Mutating a nanobody against a HEAT repeat protein

The target is a HEAT repeat domain-containing protein from Prevotellaceae.

Target sequence: MSTNIKKKRLLDIAILCEQDGDTCQAASLYGDILMAESPTTIKQILNSPNDNTILNQAYQGLLRMAASKDECTWEMASQILGDLRAMFG

Starting nanobody, numbered sequentially along the chain: QVKLEESGGGLVQAGRSLRLSCAASEHTDSIYVMGWFRQAPGKERESVAVIDTIFGRTSYADSVKGRFTISRDNAKKTLYLQMNSLKPEDTAVYYCAALRWGSGTLISWGQGTQVTVSS

Structure prediction before any mutation:
């Protein structure tokens, strides 16, 4: 219960940062949401992409950030996605 | 080392379609994202579309959303970009990229394929 409230708050902040153009911080916040979860939870939820869960939204945010022209943003998102891939490999 | 080879570029009329292919020479478990990037003359290289290698999730630049589709054939280790409803603004050299993790973030780039869209 309180964990979902914390994650929702972080997601809202990340979306606002992205909208305000602070995309490097947005990437970091999306990463914080995902990296707080166990690999089993991440894998289980992300295999269900049609569910509008907090983790699914954070992961989609990271993919948007990996496409960013901003070097800080791109490097941050790419590093976090790489860390997530290493968890599952 | 991952070797990437693009193909499928060319000259096409606006409104037509092209399909780009990118063959990876070798499997590597460290690739976490593959993607297509493009660079028009006098502009910085920009991301067009990316796909992750775990869940198959995709993300597109706003300028191509609804027109371009990225896909991956895991068995053949081939990345595709289907480009529909092409516009002169899509004219660029298109690069295939594989993003790897390890000791630092590593990017492998293809040599590029020219796409020219005439009006």
């Amino acid at each position: 219960m309180s964990t979902n409230i914390k994650k929702k708050r972080l997601l809202d902040i990340a979306i606002l940062c992205e909208q305000d153009g602070d995309t490097c911080q947005a990437a970091s916040l999306y990463g914080d949401i995902l990296m707080a979860e166990s690999p089993t939870t991440i894998k289980q939820i992300l295999n269900s992409p049609n569910d509008n869960t907090i983790l699914n939204q954070a992961y989609q945010g990271l993919l948007r950030m990996a496409a960013s022209k901003d070097e800080c943003t791109w490097e941050m998102a790419s590093q976090i996605l790489g860390d997530l891939r290493a968890m599952f490999g | 080392q991952v070797k990437l080879e693009e193909s499928g570029g060319g000259l096409v009329q606006a409104g037509r379609s092209l399909r780009l292919s990118c063959a990876a020479s070798e499997h590597t478990d460290s690739i976490y994202v593959m993607g297509w990037f493009r660079q028009a003359p006098g502009k910085e290289r920009e991301s067009v579309a990316v796909i992750d290698t775990i869940f198959g999730r995709t993300s597109y630049a706003d300028s191509v959303k609804g027109r371009f589709t990225i896909s991956r054939d895991n068995a053949k280790k081939t990345l595709y970009l289907q480009m529909n409803s092409l516009k002169p603004e899509d004219t660029a050299v298109y690069y295939c990229a594989a993003l790897r993790w390890g000791s630092g973030t590593l990017i492998s780039w293809g040599q590029g394929t020219q796409v020219t869209v005439s009006s």

All structures and changes in binding described here are computational predictions, and none has been checked by measurement.

What happens when the nanobody takes Y32F in CDR1, S59A in CDR2 and L99F in CDR3? The variant is far superior by the score. The starting design has no reliable binding pose, but now F32 lies against the target's helical residues S78, L81, G82 and R85, A59 meets target L63, and F99 rests on target W74 and S78. Hydrophobic packing plausibly helps, though no mutation can be credited alone. All three carry forward as the current lead.

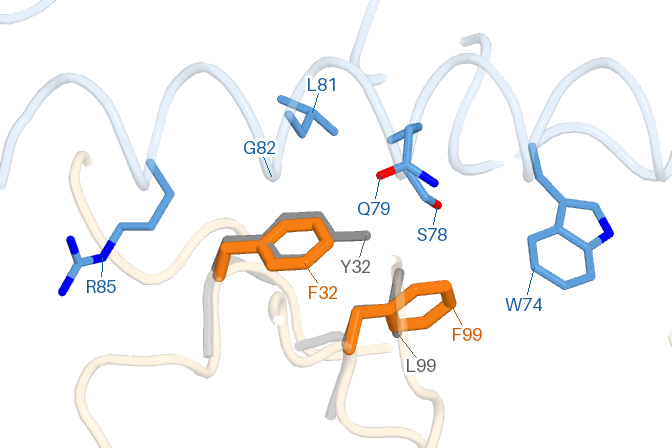
Y32F and L99F near target W74, S78, L81 and R85, with old side chains in gray, new ones in orange and target residues in blue. Throughout, dashed lines are the polar contacts of just the one model drawn; the text follows the consensus of the predictions, so the two can differ.

How does F32Y fare alongside I54T in CDR2? Predicted binding is about the same, so the current lead stays. Tyrosine keeps the ring's packing and adds a hydrogen bond to the backbone of target S78. The smaller threonine loses isoleucine's contact with target F88 and only grazes target R85. A gain and a loss may be cancelling out.

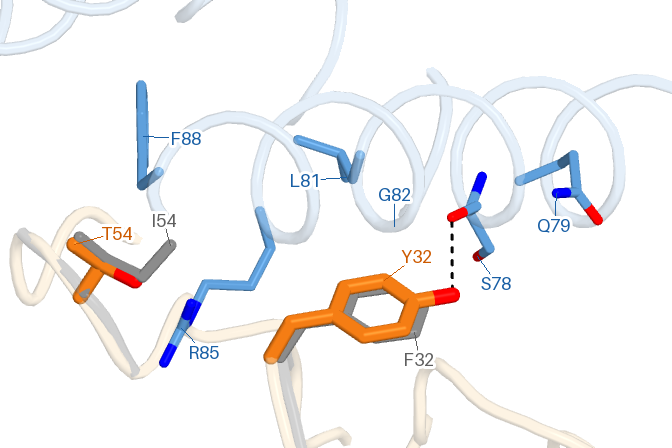
F32Y and I54T with target S78, L81, R85 and F88.

What about I54Y with R57I? This pair is predicted to bind worse. Y54 still meets target R85 and F88 and also reaches K43. I57 offers nonpolar contact with target L46, Y59 and L63, but cannot make arginine's hydrogen bonds to target N56 and the L46 backbone. The backbone of binder T58 also loses its bond to target Q60. These polar losses may outweigh the new packing.

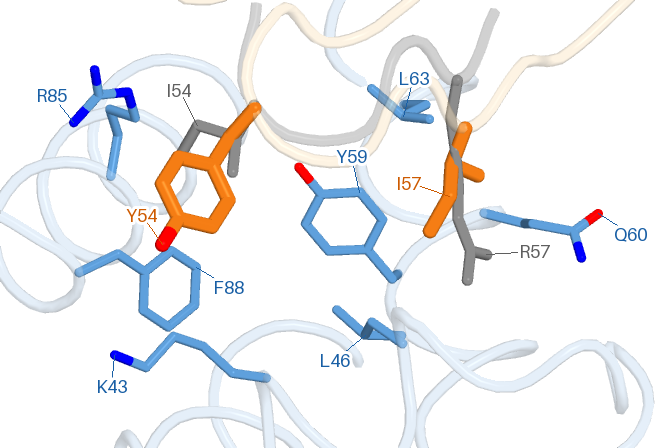
R57I and I54Y among target K43, L46, Y59, R85 and F88.

What do F32T and F55I do together? They are predicted to impair binding severely, and no dependable pose remains. In the current lead, F32 covers the target helix from S78 to R85, while F55 nestles among target L46, N47, Y59 and F88. Smaller, branched side chains probably cannot cover the same surfaces as these flat rings, although the two effects cannot be separated.

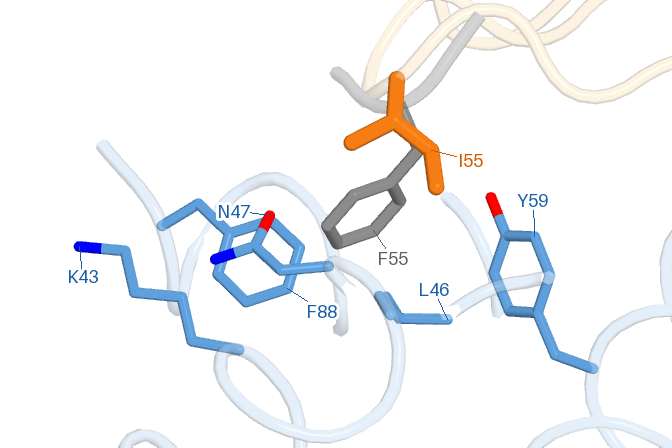
F55I beside target L46, N47, Y59 and F88.

How does the nanobody respond to R57P and F99H? The variant is far inferior by the score and cannot be placed reliably on the target. Proline removes the side chain that bonds to target L46 and N56, and it constrains the CDR2 backbone. Histidine puts a more polar ring where phenylalanine meets target W74 and S78. Either could unsettle the interface.

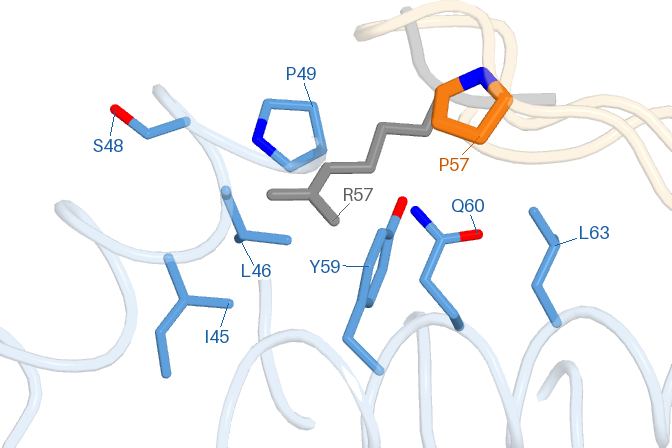
R57P with target L46, P49, Y59 and Q60.

What does I107S in CDR3 do on its own? It is predicted to impair binding. Isoleucine leans against the indole ring of target W74, whereas the short, polar serine finds no lasting contact. Binder V33 gains contact with target L81, but that apparently does not make up for reduced hydrophobic cover on the tryptophan.

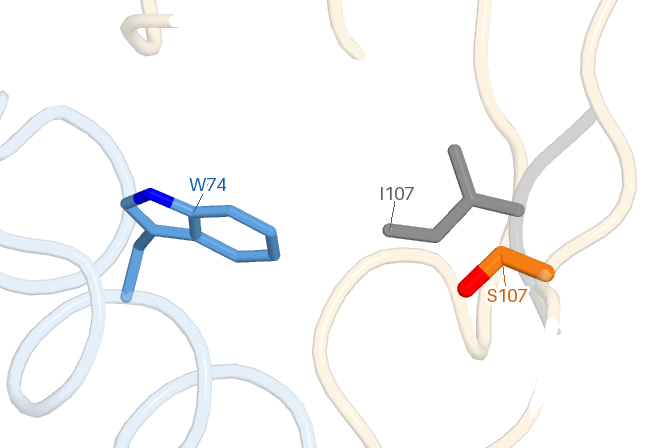
I107S next to target W74.

What comes of combining F32I, D52E and G104P? The result is inferior by the score. I32 keeps target S78 and G82 but loses L81 and R85, and binder W101 trades its contact with target R85 for Q79. E52 preserves the hydrogen bond to target Y59 and adds contact with L63, while position 104 has little contact before or after. Losing the ring at 32 is a plausible cause, but proline could also affect the shape of CDR3.

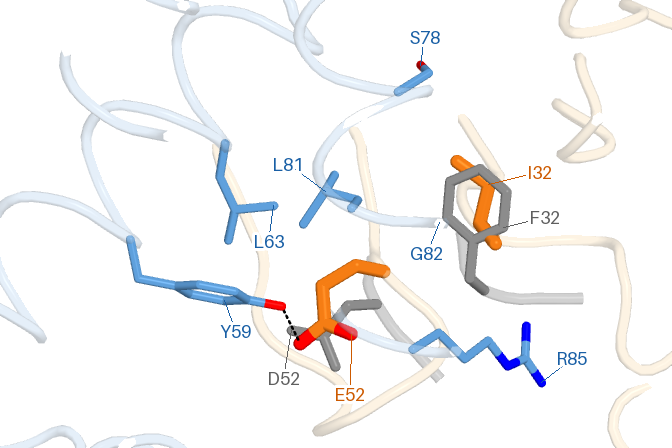
F32I and D52E with target Y59, L63, S78, L81 and R85.

And D52V, A59L and W101Q? This variant is predicted to bind much worse, with no trustworthy pose. Valine cannot reproduce the hydrogen bond from D52 to target Y59. Leucine needs more room than alanine beside target L63, and glutamine lacks the broad ring that W101 lays over target G82, R85 and A86. Any of these could contribute.

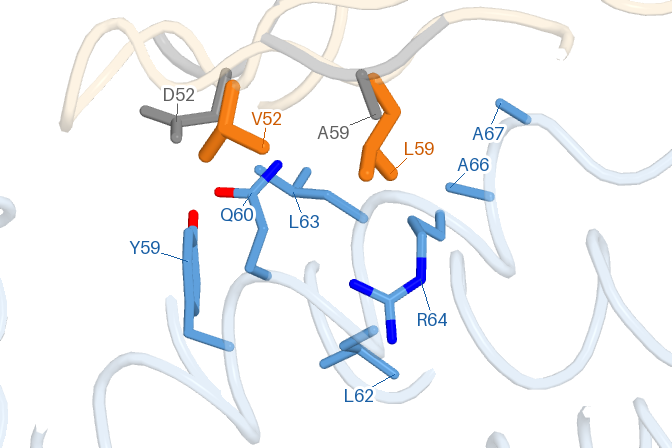
A59L and D52V near target Y59, L63 and R64, with the variant laid onto the earlier design's pose.

Where do F55S and A59Y take the design? They leave it far inferior by the score, again without a convincing pose. Serine gives up the ring that sits among target L46, N47, Y59 and F88, while tyrosine may crowd target L63. Both bulky replacements at binder position 59 come with other mutations, so a need for a small residue there is only a suggestion.

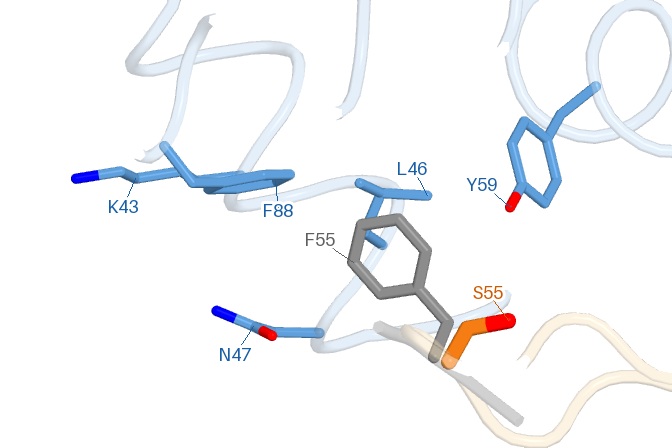
F55S among target K43, L46, Y59 and F88.

What is the effect of F55H alone? Binding is predicted to be much worse. Histidine touches target P49 in place of L46, N47, Y59 and F88. Its neighbors change too: binder I54 leaves target R85 and F88 for L46, and binder D52 loses its packing against target Y59. A ring alone seems insufficient at this site, which appears to favor phenylalanine's larger, nonpolar face.

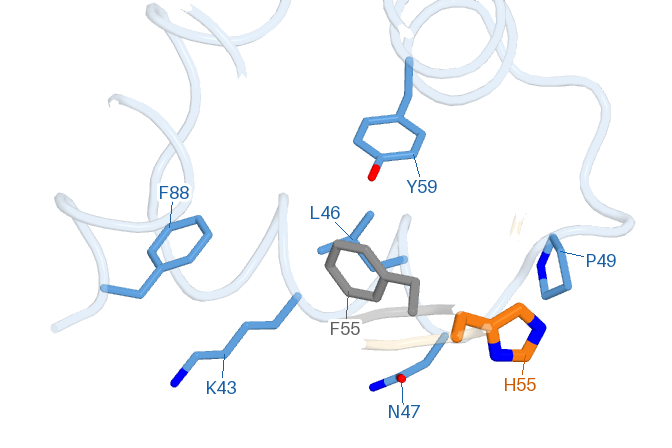
F55H with target L46, N47, P49, Y59 and F88.

How does R57K compare with the current lead? It is predicted to bind worse. Lysine keeps the hydrogen bonds to target L46 and N56 and even adds a salt bridge with target D51. However, contact with target P49 disappears, as does the bond from binder T58 to target Q60. R57I loses these too, which suggests that arginine's shape matters beyond its positive charge.

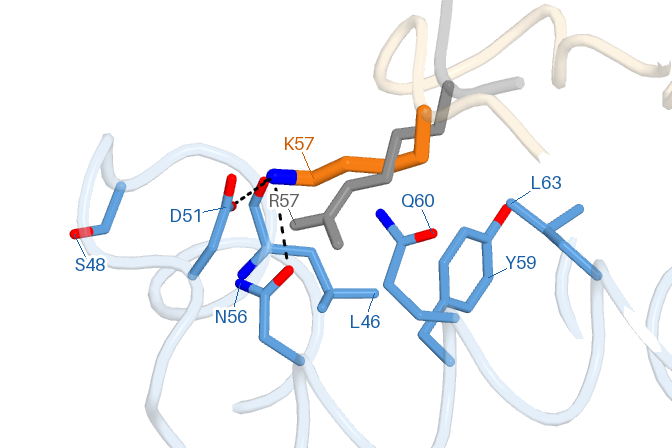
R57K near target L46, D51, N56, Y59 and Q60.

What if F32Y comes with D29E and I107V? The combination is inferior by the score. Y32 again bonds to the backbone of target S78, but E29 loses the backbone hydrogen bond that D29 makes to target R85. V107 still touches target W74, with a smaller side chain. The lost bond or the reduced bulk may be responsible, and the current lead is unchanged.

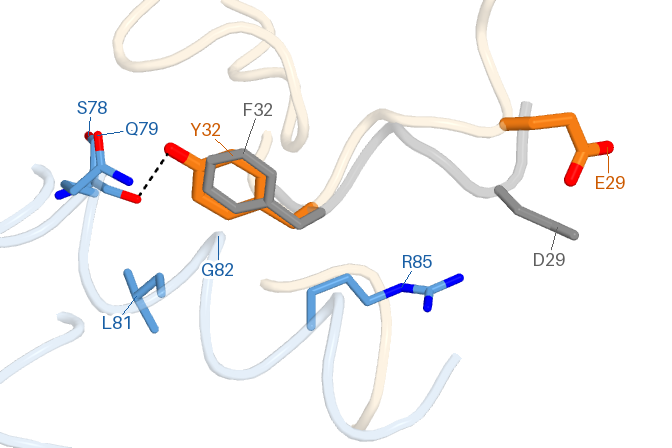
F32Y and D29E beside target S78, G82 and R85.

What if F32Y comes with T105L in CDR3? The pair is predicted to improve binding, and both mutations join the current lead. Y32 adds its bond to the target S78 backbone while keeping the ring's contacts. Where T105 only brushes target S78 and Q79, L105 settles against E75 and S78, and its backbone bonds to Q79. Neither mutation is tested alone, so the gain belongs to the pair, which appears to grip this helix more fully.

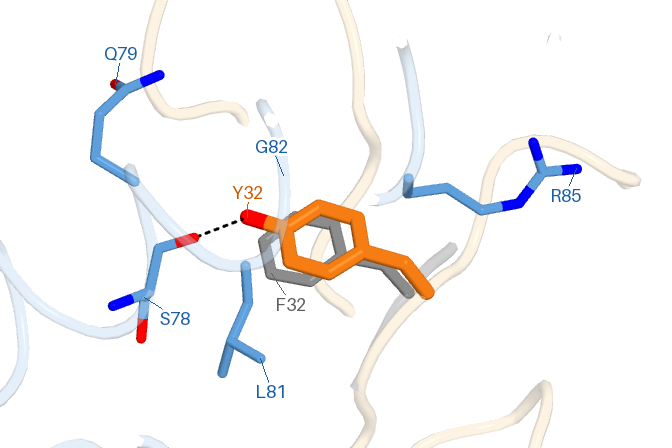
F32Y against target S78, Q79, L81, G82 and R85.

How does Y32Q affect this design? It is predicted to impair binding greatly, leaving no reliable pose. Glutamine can form hydrogen bonds, but it lacks the rigid surface that tyrosine presents to target S78, L81, G82 and R85. Glycine has no side chain, so the helix is open at G82, and a flat ring probably suits that shallow spot.

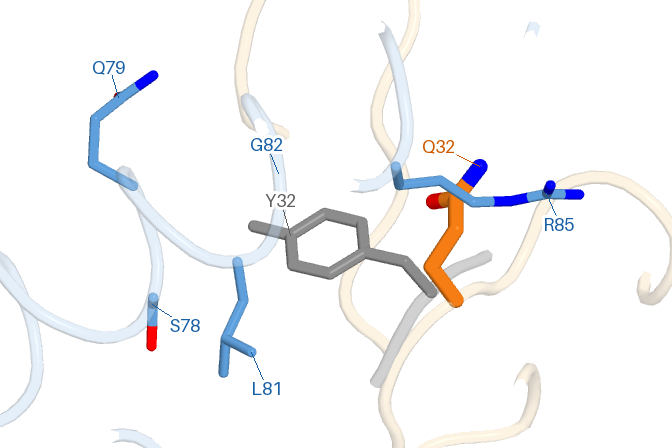
Y32Q with target S78, L81, G82 and R85.

What does V33L do, one position along in CDR1? The variant is superior by the score and becomes the current lead. Valine scarcely reaches target L81, while leucine, longer by one carbon, makes proper contact with it. As this is the only mutation, the gain is its own, most likely from a closer fit between two hydrophobic side chains.

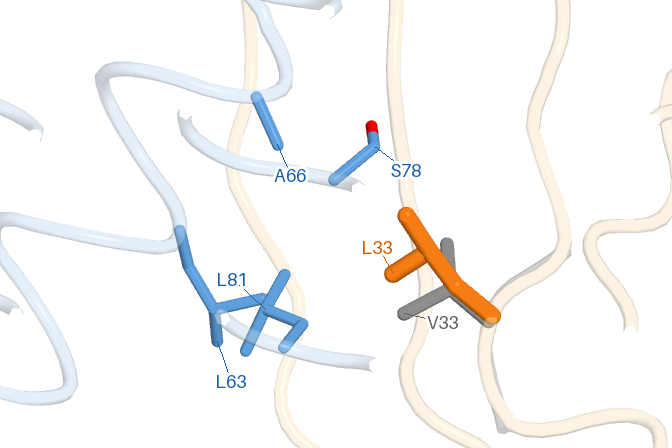
V33L near target L63, A66, S78 and L81.

What follows from F99T? The nanobody is predicted to bind far worse. Threonine only skims target W74 and S78, where phenylalanine sits firmly. Binder L33 and V50 pick up contact with W74, but binder S47 loses it, and the backbone bond from binder L105 to target Q79 goes as well. The large ring seems both to fill this site and to support the contacts around it.

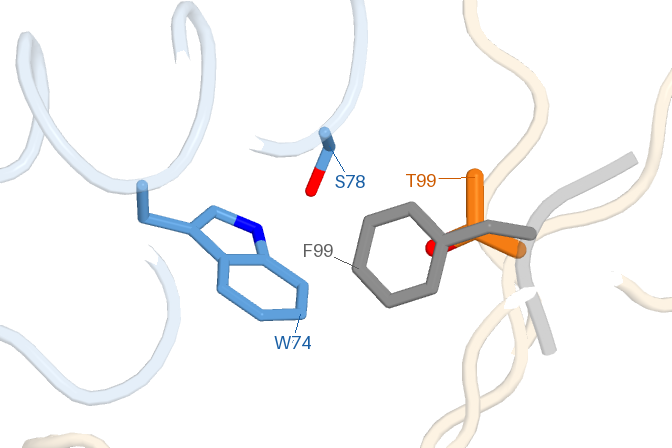
F99T beside target W74 and S78.

How does Y32M fare? It is far inferior to the current lead by the score. Methionine retains target L81 and R85 but loses the packing at S78 and G82, along with tyrosine's hydrogen bond. Binder L105 also loses its hold on target E75 and Q79. A flexible hydrophobic chain appears to be a poor substitute for a ring, in keeping with the other nonaromatic residues tried here.

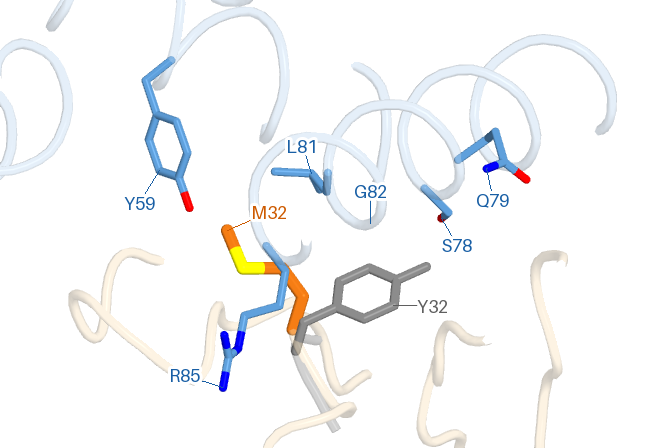
Y32M among target S78, Q79, L81, G82 and R85.

What about V50L in CDR2 together with L105P? They are predicted to impair binding sharply, and neither is kept. L50 meets target A66 and A67 just as valine does, while P105 loses leucine's contacts with target E75, S78 and Q79. The binder's framework also loses contact, F37 with target W74 and E46 with target K69. Proline, which is rigid and has no backbone NH, may distort CDR3, but crowding at position 50 cannot be excluded.

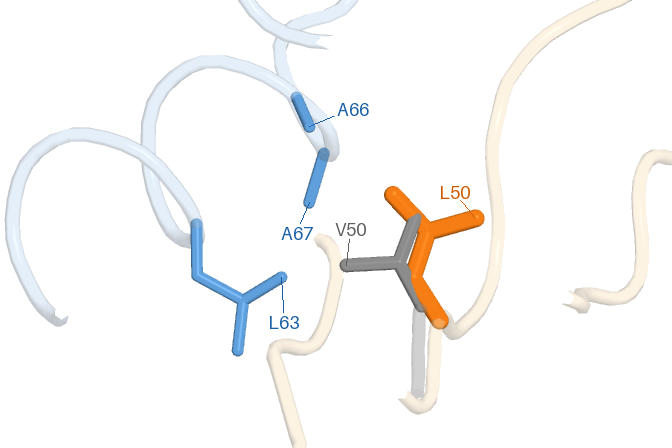
V50L with target L63, A66 and A67.

The best design overall is the V33L variant, which is predicted to bind far better than the start and has a confidently modelled interface. It carries V33L, S59A, L99F and T105L, with position 32 back to its original tyrosine.

Final sequence: QVKLEESGGGLVQAGRSLRLSCAASEHTDSIYLMGWFRQAPGKERESVAVIDTIFGRTAYADSVKGRFTISRDNAKKTLYLQMNSLKPEDTAVYYCAAFRWGSGLLISWGQGTQVTVSS

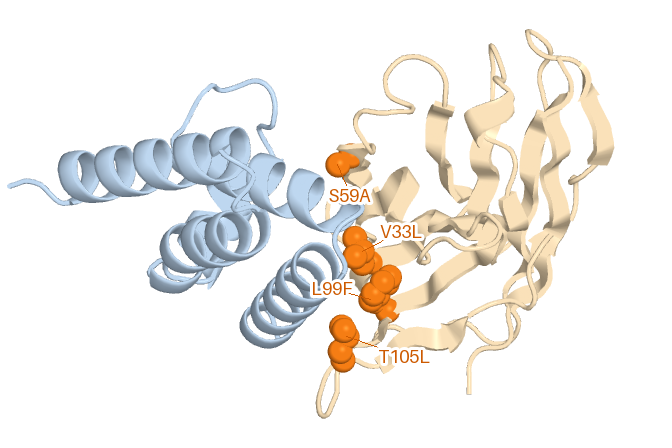
The final complex, with the target in pale blue, the binder in pale orange and side chains that differ from the start as orange spheres.

For this target, the predictions favor a binder that covers the helix from W74 to F88 with aromatic and hydrophobic side chains. That means tyrosine or phenylalanine at binder position 32 over target S78 to R85, leucine at 33 against target L81, and phenylalanine at 99 and isoleucine at 107 against target W74. Binder L105 and W101 extend this cover, though the evidence for each comes from combined mutations.

In CDR2, the predictions favor phenylalanine at 55 among target L46, Y59 and F88, and arginine at 57 bonding to target N56 and the L46 backbone. With less certainty, they support a hydrogen-bonding residue at 52 for target Y59 and a small one at 59 beside target L63. They disfavor nonaromatic residues at 32, smaller or more polar ones at 55, 99 and 107, and even lysine at 57. Every variant that adds a loop proline is also predicted to bind worse, though always alongside other mutations. The favored changes add packing while preserving the existing rings and hydrogen bonds.